Interviewer: The target is Cupin 2 conserved barrel domain protein, with this sequence: MKISKLDDMFKGWFVGNFDPTLLKTNDVEVAVKSYKKGDYEEAHFHKIATEITVIVSGKVKMNGQTYVAGDIIVIEPNESTDFEALEESVNVVVKHPGANDDKYLVES

The starting minibinder, our first template, is: QLNMKNFTPDEKRIVFLFLRMVARAMRGEKADEADIEEFMTLLKASKDTEFKRELSKLMQIYWQNPKARKLLKQLDKYPGYSALMNVR

Predicted structure:
């Protein structure tokens, strides 16, 4: 049995091609992300990865829609999304496959 | 080591401030509050995802050092920082 702390994982990524990691792989990436109220990510997309976001707690806005605890959002490759934490929020993010340098901003 | 030849002057300043803060942390010293404020201001104004990816790769290298990691955890507590640097 191996014990670790989430706080020791780089930006919450505890599975994937990271250092440190609990399972080094290119097949998938998994993180727990914490957001403060008002945290915002501009509209972006991935070219390779499918991104699955589970809202564990709090309330978020993505593409003009509000999501709450228990909601799961799947963003396909080339599908754009923005993100705003409407309150303090905790998410689980899964990306499949793992991909470096795969996040692109949407040009206006 | 980063190749900074194509970075803008503001991007070069961001990297310089980061490296100065890390160097102080690795000596067991606290980062200068003015450096943190300037770093955050410039980073918030940056729109270049490729630059932020390179900065994130540099930060991941320093995550290996316990004293540098302490600085990086302190930056993670700064309002808006985590979302700004969510750029893999």
């Amino acid at each position: 049995m191996k014990i670790s702390k989430l706080d020791d994982m780089f930006k919450g990524w505890f599975v994937g091609n990271f250092d440190p990691t609990l399972l080094k792989t290119n097949d998938v990436e998994v993180a727990v992300k914490s957001y403060k109220k008002g945290d915002y990510e501009e509209a972006h997309f991935h070219k390779i990865a499918t991104e699955i976001t589970v809202i564990v707690s709090g309330k978020v806005k993505m593409n003009g829609q509000t999501y709450v605890a228990g909601d799961i959002i799947v963003i396909e490759p080339n599908e754009s999304t923005d993100f705003e934490a409407l309150e303090e929020s905790v998410n689980v993010v899964v990306k499949h496959p793992g991909a470096n340098d795969d996040k692109y901003l949407v040009e206006s | 080591q980063l190749n900074m030849k194509n970075f803008t002057p503001d991007e070069k300043r961001i990297v310089f401030l980061f490296l100065r803060m890390v160097a102080r942390a690795m000596r067991g010293e606290k980062a200068d509050e003015a450096d943190i404020e300037e770093f955050m201001t410039l980073l918030k104004a940056s729109k270049d995802t490729e630059f932020k990816r390179e900065l994130s790769k540099l930060m991941q290298i320093y995550w290996q050092n316990p004293k540098a990691r302490k600085l990086l955890k302190q930056l993670d507590k700064y309002p808006g920082y985590s979302a700004l640097m969510n750029v893999r």

All structures and binding effects here are computed predictions, not laboratory measurements.

What's the verdict on Gln60Met in the binder?

Designer: Neutral, with predicted binding about unchanged. Gln60, in helix 3, rests against the target's Phe10. Methionine keeps that contact and also reaches target Phe18, but the extra nonpolar contact brings no evident gain, so the template stays.

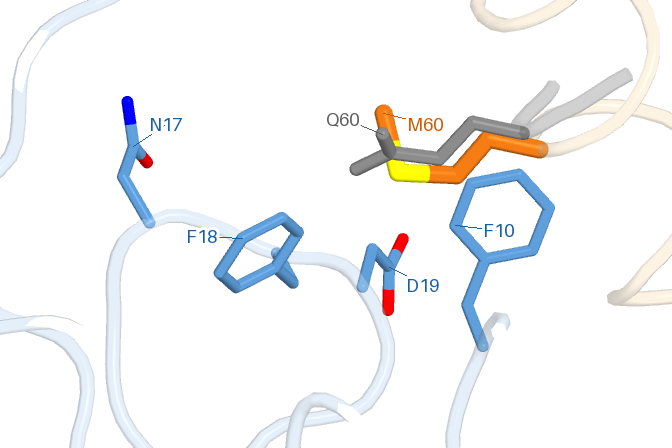
Gln60Met, with the old side chain in gray, the new one in orange, and target Phe10, Asn17, Phe18 and Asp19 in blue. The close-ups each come from a single predicted structure, whose polar contacts are dashed; only those that persist from model to model count as bonds in the text.

Interviewer: Does Met85Leu improve binding to the target?

Designer: No, it's predicted to be roughly neutral. Either residue at this helix 5 position hydrogen-bonds to target Lys11 through its backbone, which may explain the tolerance. Elsewhere, the binder gains contacts with target Asp101 and Glu41, while its Ser56 loses a bond to Lys11. Met85 stays.

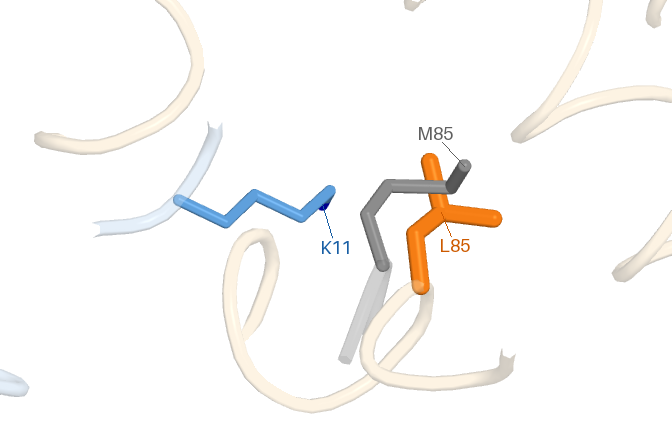
Met85Leu beside target Lys11.

Interviewer: Rate Asn86Leu as a modification to the binder.

Designer: Neutral, most likely, going by the prediction. Asn86, in a loop, hydrogen-bonds to target Tyr35, Glu41 and Lys103. Leucine instead lies against target Lys103 and Leu105, and binder Ser56 and Met85 lose their bonds to target Lys11. Nonpolar contact may offset the polar losses. The template is unchanged.

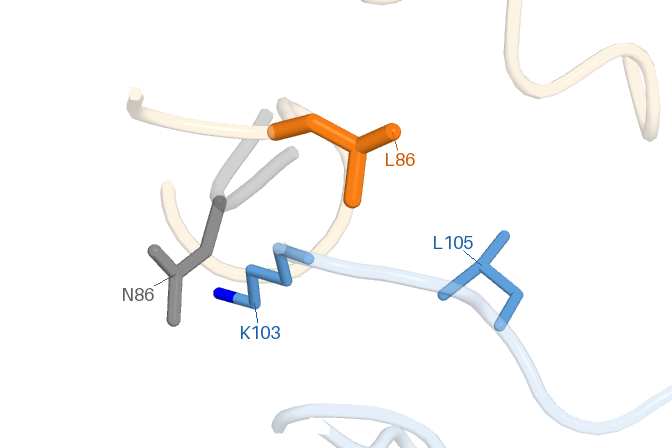
Asn86Leu near target Lys103 and Leu105, with the old binder laid onto the new pose.

Interviewer: If we swap in Arg69Pro and Ala83Leu, does the binder hold on any differently?

Designer: Yes, its predicted hold is far weaker, and the mutant is dropped. In the template, Arg69 in helix 4 forms a salt bridge with target Asp8, and Ala83 in helix 5 sits against target Asp39. The mutant can't be placed reliably on the target. Proline may disrupt the helix as well as removing the charge, or leucine may crowd its site, but the effects can't be separated.

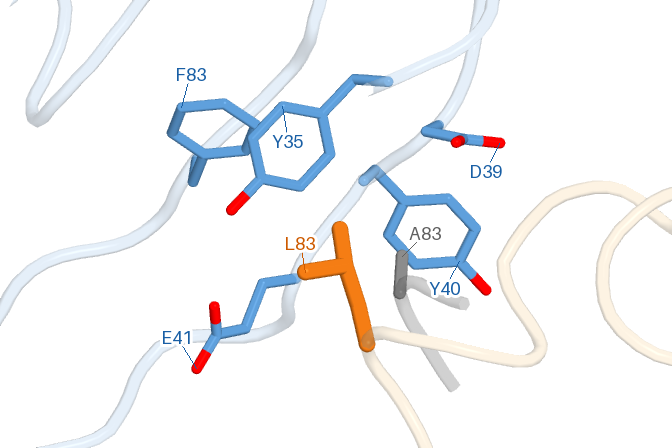
Ala83Leu among target Tyr35, Asp39, Tyr40, Glu41 and Phe83.

Interviewer: Judge the mutant with Lys73Arg, Pro79Asp and Val87Ala: does binding drop?

Designer: No, computed binding holds steady. Lys73 in helix 4 touches target Asp7 and pairs with Asp8, whereas arginine only grazes Asp7. Binder loop positions 79 and 87 make little contact either way. Binder Arg69 settles against target Asp8 and binder Asn86 changes partners, perhaps compensating. None of these mutations is kept.

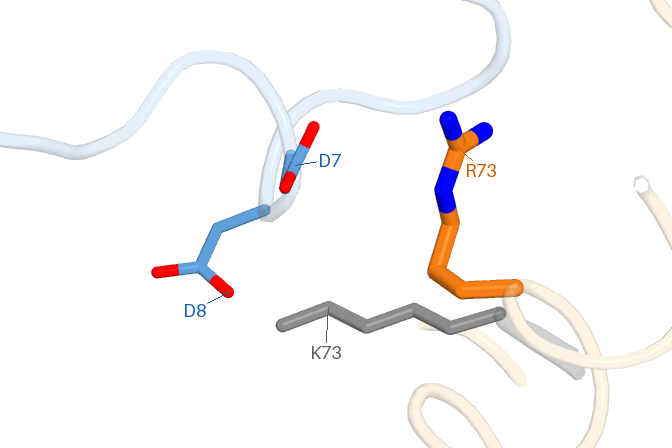
Lys73Arg beside target Asp7 and Asp8.

Interviewer: Does the Gln60Tyr mutant bind more tightly or more loosely than the template?

Designer: More tightly, as modelled, and it becomes the template. Tyrosine keeps the contact with target Phe10, leans on target Asp19 and hydrogen-bonds to its backbone, although binder Gln64 and Met85 give up some contact. Since methionine is neutral here, the benefit plausibly comes from combining a ring with a hydrogen-bonding tip.

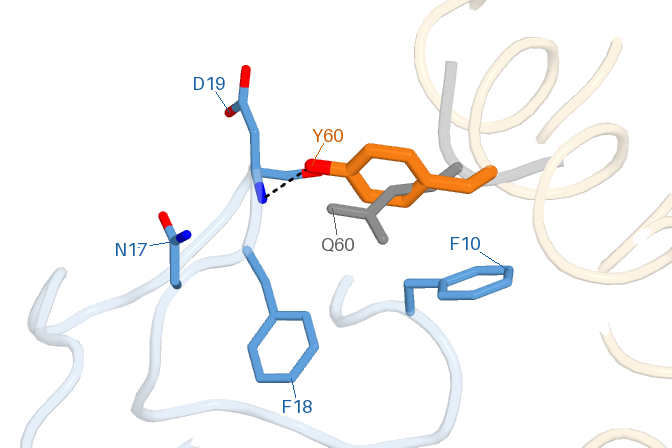
Gln60Tyr with target Phe10, Asn17, Phe18 and Asp19.

Interviewer: What's the verdict on Trp63Arg?

Designer: Unfavorable, with far weaker predicted binding. Trp63 in helix 3 covers target Asp8, Met9 and Phe10 and hydrogen-bonds to the Asp8 backbone. With arginine, no dependable binding arrangement emerges. A flexible, charged chain apparently can't replace that broad ring, so Trp63 stays.

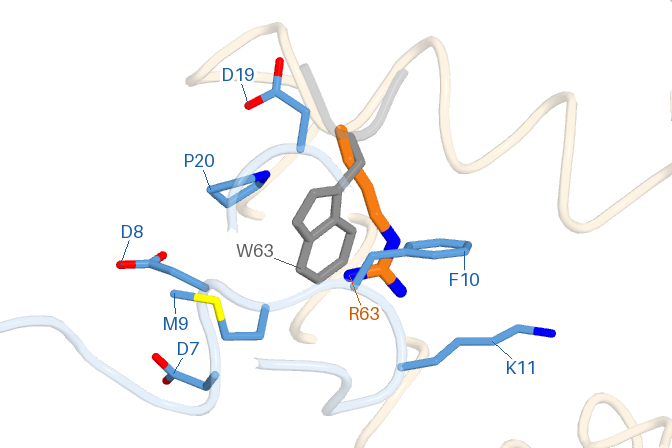
Trp63Arg laid onto the earlier design's pose, near target Asp8, Met9 and Phe10.

Interviewer: Do Gln64Ser, Asp76Phe and Met85Leu together improve binding?

Designer: No, they make predicted binding worse and are discarded. Gln64 in helix 3 bonds to the backbone of target Asp19, which the shorter serine hardly reaches. Position 76 in helix 4 trades a backbone bond to target Lys36 for contact with target Lys11. Leu85 bonds to Lys11 through its backbone, where methionine lies against target Phe10 and Lys11. Binder Lys47 also loses its salt bridge to target Glu42. No single mutation can take the blame.

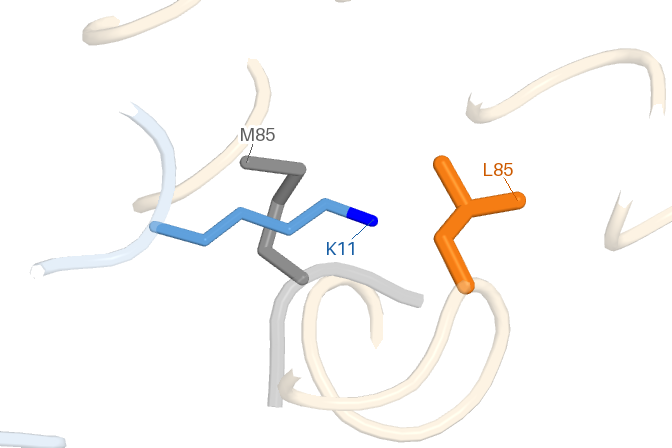
Met85Leu beside target Lys11, with the old binder laid onto the new pose.

Interviewer: Rate the combination of Ser56Val, Tyr78Val and Ser82Gln.

Designer: Beneficial, by the prediction, and all three enter the template. In helix 3, Val56 replaces a hydrogen bond to target Lys11 with packing against Phe10 and Lys11, whose ring and long carbon chain plausibly suit valine. Position 82 in helix 5 moves its hydrogen bond from target Asp39 to the backbone of target Ser34. Loop position 78 has no lasting contact either way. The credit belongs to the set.

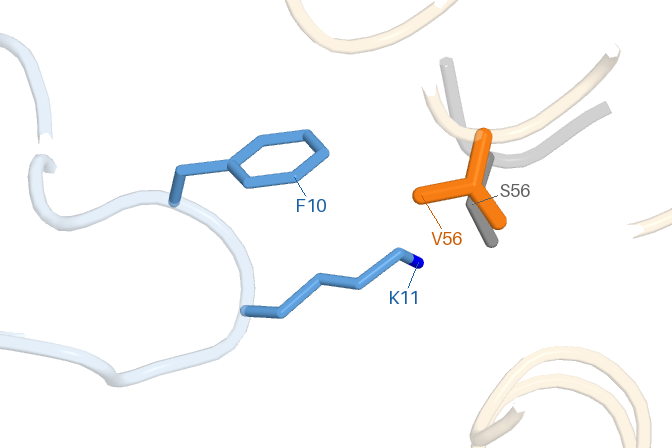
Ser56Val beside target Phe10 and Lys11.

Interviewer: If we swap in Met59Gln and Lys70Ala, does the binder hold on any differently?

Designer: Yes, it's predicted to hold on better, and both carry forward. Gln59 in helix 3 keeps methionine's contact with target Phe10 and adds a hydrogen bond to target Lys11. Position 70 in helix 4 makes no consistent contact before or after. The new bond is a plausible cause, though it isn't isolated.

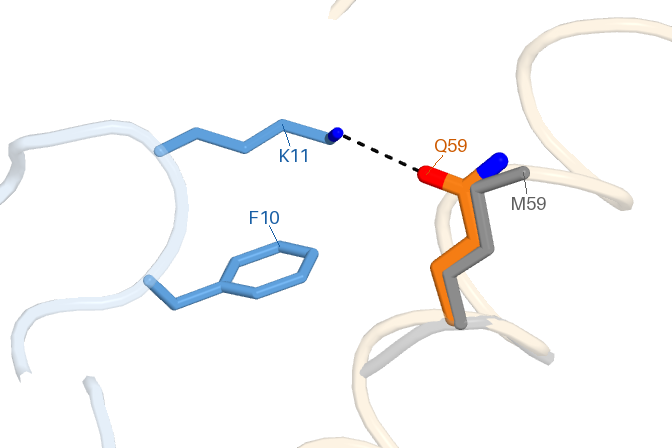
Met59Gln beside target Phe10 and Lys11.

Interviewer: Judge the Gly80Tyr mutant: does binding drop?

Designer: Yes, computed binding drops, so Gly80 stays. This loop position keeps its backbone bond to target Asp39, and tyrosine adds contact with target Gly38. Other contacts shift both ways, including loss of binder Gln64's bond to target Asp19. The local contacts don't explain the decline; perhaps the loop needs glycine's flexibility.

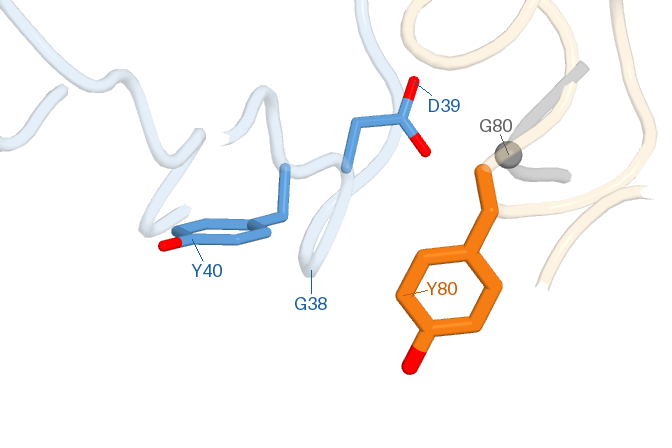
Gly80Tyr with target Gly38, Asp39 and Tyr40.

Interviewer: With Gln59Glu and Lys73Glu, is binding tighter or looser than the template's?

Designer: Looser, as modelled, and neither is kept. Glu59 still touches target Phe10 and turns the hydrogen bond to target Lys11 into a salt bridge. But Lys73's salt bridges to target Asp7 and Asp8 vanish, and Glu73 finds no stable partner. Reversing the charge beside that acidic pair probably outweighs any gain at 59, though neither mutation appears alone.

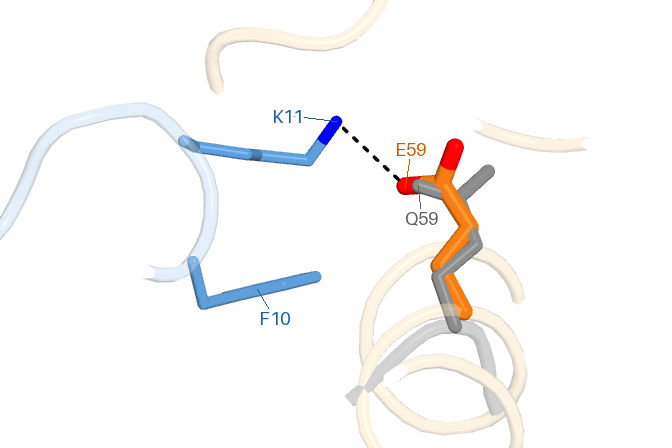
Gln59Glu beside target Phe10 and Lys11.

Interviewer: What's the verdict on Arg88Tyr?

Designer: Unfavorable, with much weaker binding expected. Arg88, at the binder's tail, touches target Phe18, forms a salt bridge with Glu29 and hydrogen-bonds along the target loop around Asn100, despite sitting near the target's positive Lys95. Tyrosine lies against target Trp13 and Phe18 and bonds to Lys95 through its backbone. Aromatic contact seems a poor substitute for arginine's polar network, and Arg88 stays.

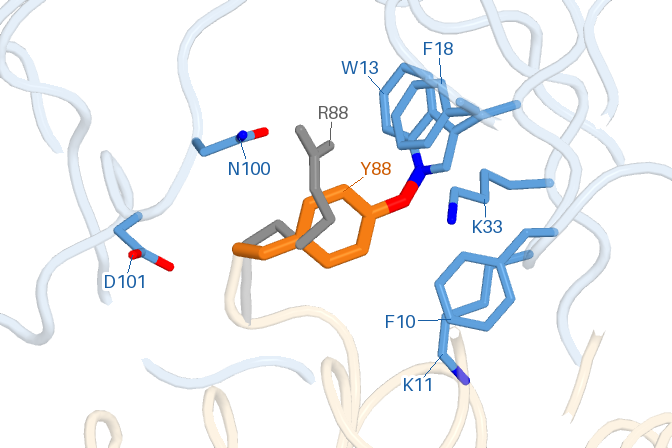
Arg88Tyr among target residues including Trp13, Phe18 and Asn100.

Interviewer: Does Thr49Leu improve binding to the target?

Designer: Yes, predicted binding improves, and this mutant becomes the template. Thr49 in helix 3 only brushes target Lys103 and Leu105, while leucine nestles against both. Its longer, nonpolar side chain probably suits their hydrocarbon surfaces. Among other shifts, binder Arg53 takes over from Lys57 in pairing with target Asp101, and binder Pro79 meets target Lys36.

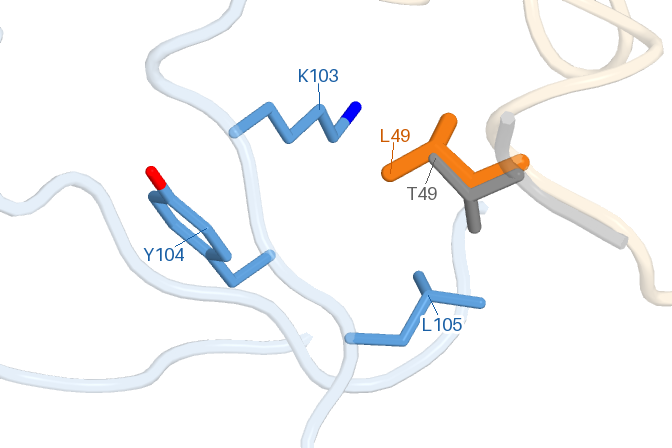
Thr49Leu with target Lys103, Tyr104 and Leu105.

Interviewer: Rate Met40Tyr, Gln64Ser and Met85Leu as a set.

Designer: Very harmful, going by the prediction, so the template stands. Position 40 in helix 2 makes no regular target contact, and position 85 only skims target Lys11, before and after. Ser64 loses the bond to target Asp19. Despite gains elsewhere, binder Gln82 and Arg88 also lose bonds to the backbones of target Ser34 and Ala99. Gln64Ser is a suspect, as both mutants containing it decline, but both carry other mutations too.

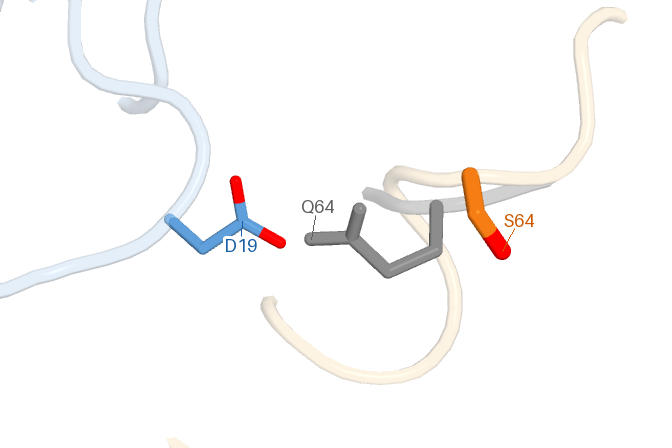
Gln64Ser beside target Asp19.

Interviewer: If we swap in Leu49Pro, does the binder hold on any differently?

Designer: Yes, its modelled hold weakens. Proline still meets target Leu105 but loses leucine's contact with target Lys103. Its shorter reach is a likely reason, and it may also strain helix 3. Leu49 stays.

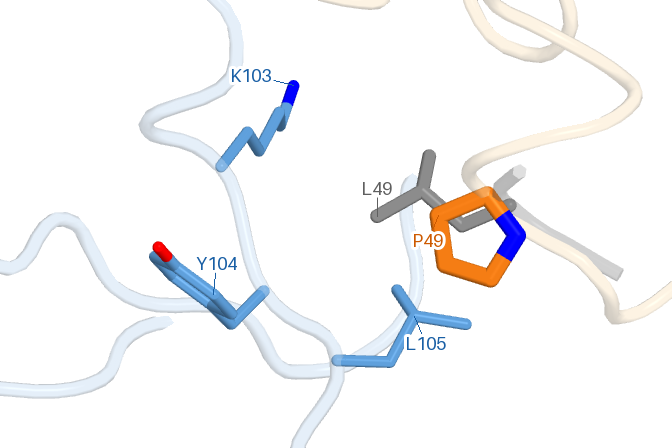
Leu49Pro with target Lys103, Tyr104 and Leu105.

Interviewer: Judge Leu49Arg with Ala83Tyr: does binding drop?

Designer: Yes, predicted binding drops sharply, and both are discarded. Arg49 touches target Tyr104 instead of Lys103 and Leu105. Tyr83 keeps alanine's contacts with target Tyr35 and Asp39 and adds Tyr40, while binder Pro79 loses its packing against target Lys36. The cause could be the lost leucine, the added bulk at 83, or both.

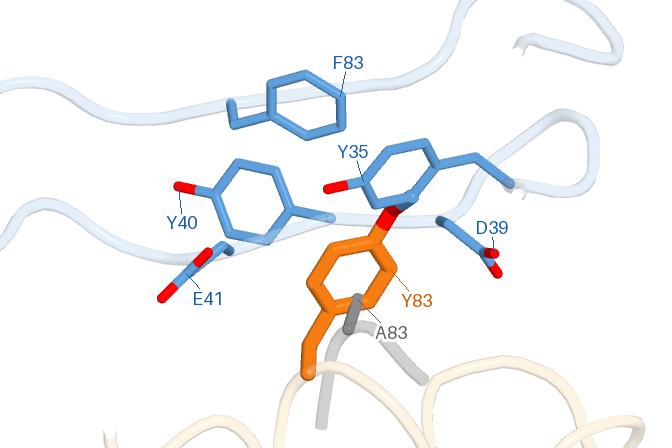
Ala83Tyr among target Tyr35, Asp39, Tyr40, Glu41 and Phe83.

Interviewer: Does the Arg69Glu mutant bind more tightly or more loosely than the template?

Designer: Far more loosely, as computed, so Arg69 stays. Its salt bridge with target Asp8 gives way to negative charges side by side. Binder Trp63 and Lys73 also lose their bonds to Asp8, and binder Gln64 its bond to target Asp19, suggesting that repulsion unsettles the whole patch.

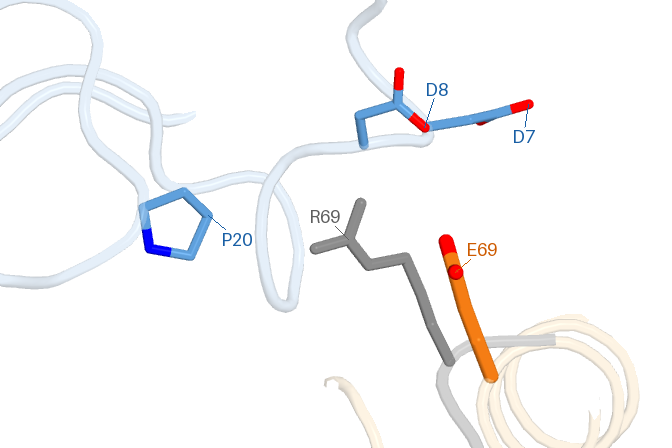
Arg69Glu with target Asp7, Asp8 and Pro20.

Interviewer: Which design is best overall?

Designer: The template carrying Thr49Leu, Ser56Val, Met59Gln, Gln60Tyr, Lys70Ala, Tyr78Val and Ser82Gln. It's predicted to bind far better than the starting design, with a confidently modelled interface. Its sequence is: QLNMKNFTPDEKRIVFLFLRMVARAMRGEKADEADIEEFMTLLKASKDLEFKRELVKLQYIYWQNPKARALLKQLDKVPGYQALMNVR

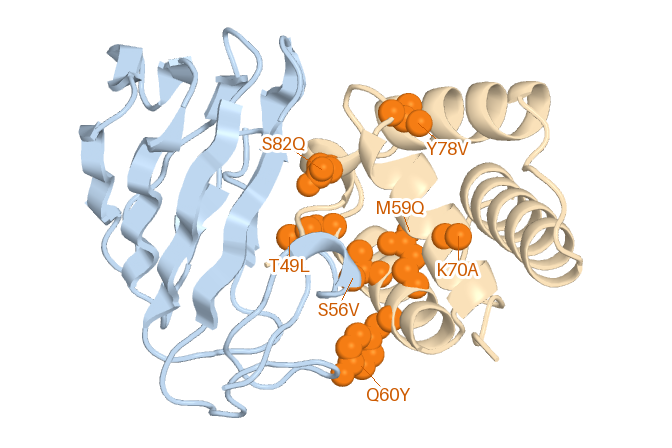
The whole final complex, with the target in pale blue, the binder in pale orange and the side chains that differ from the start as orange spheres.

Interviewer: What does this target want from a binder?

Designer: The predictions favor a helix face that wraps target Phe10 and hydrogen-bonds around it. The clearest support is for binder Trp63 and Tyr60, aromatic residues that also bond to the target's backbone. Val56, Gln59 and Gln64 fit this face too, though their evidence comes from combined mutations.

They also favor positive charge at binder positions 69 and 73, facing target Asp7 and Asp8; arginine at 88, linking target Glu29 to the loop around Asn100; and a nonpolar side chain with leucine's reach at 49, against target Lys103 and Leu105. Binder positions 85 and 86 each tolerate leucine in the starting design.

They argue against acidic residues facing target Asp8, arginine in place of Trp63, tyrosine at 80 or 88, and proline at 49. Less certainly, they disfavor proline at 69, a shorter side chain at 64 and bulk at 83.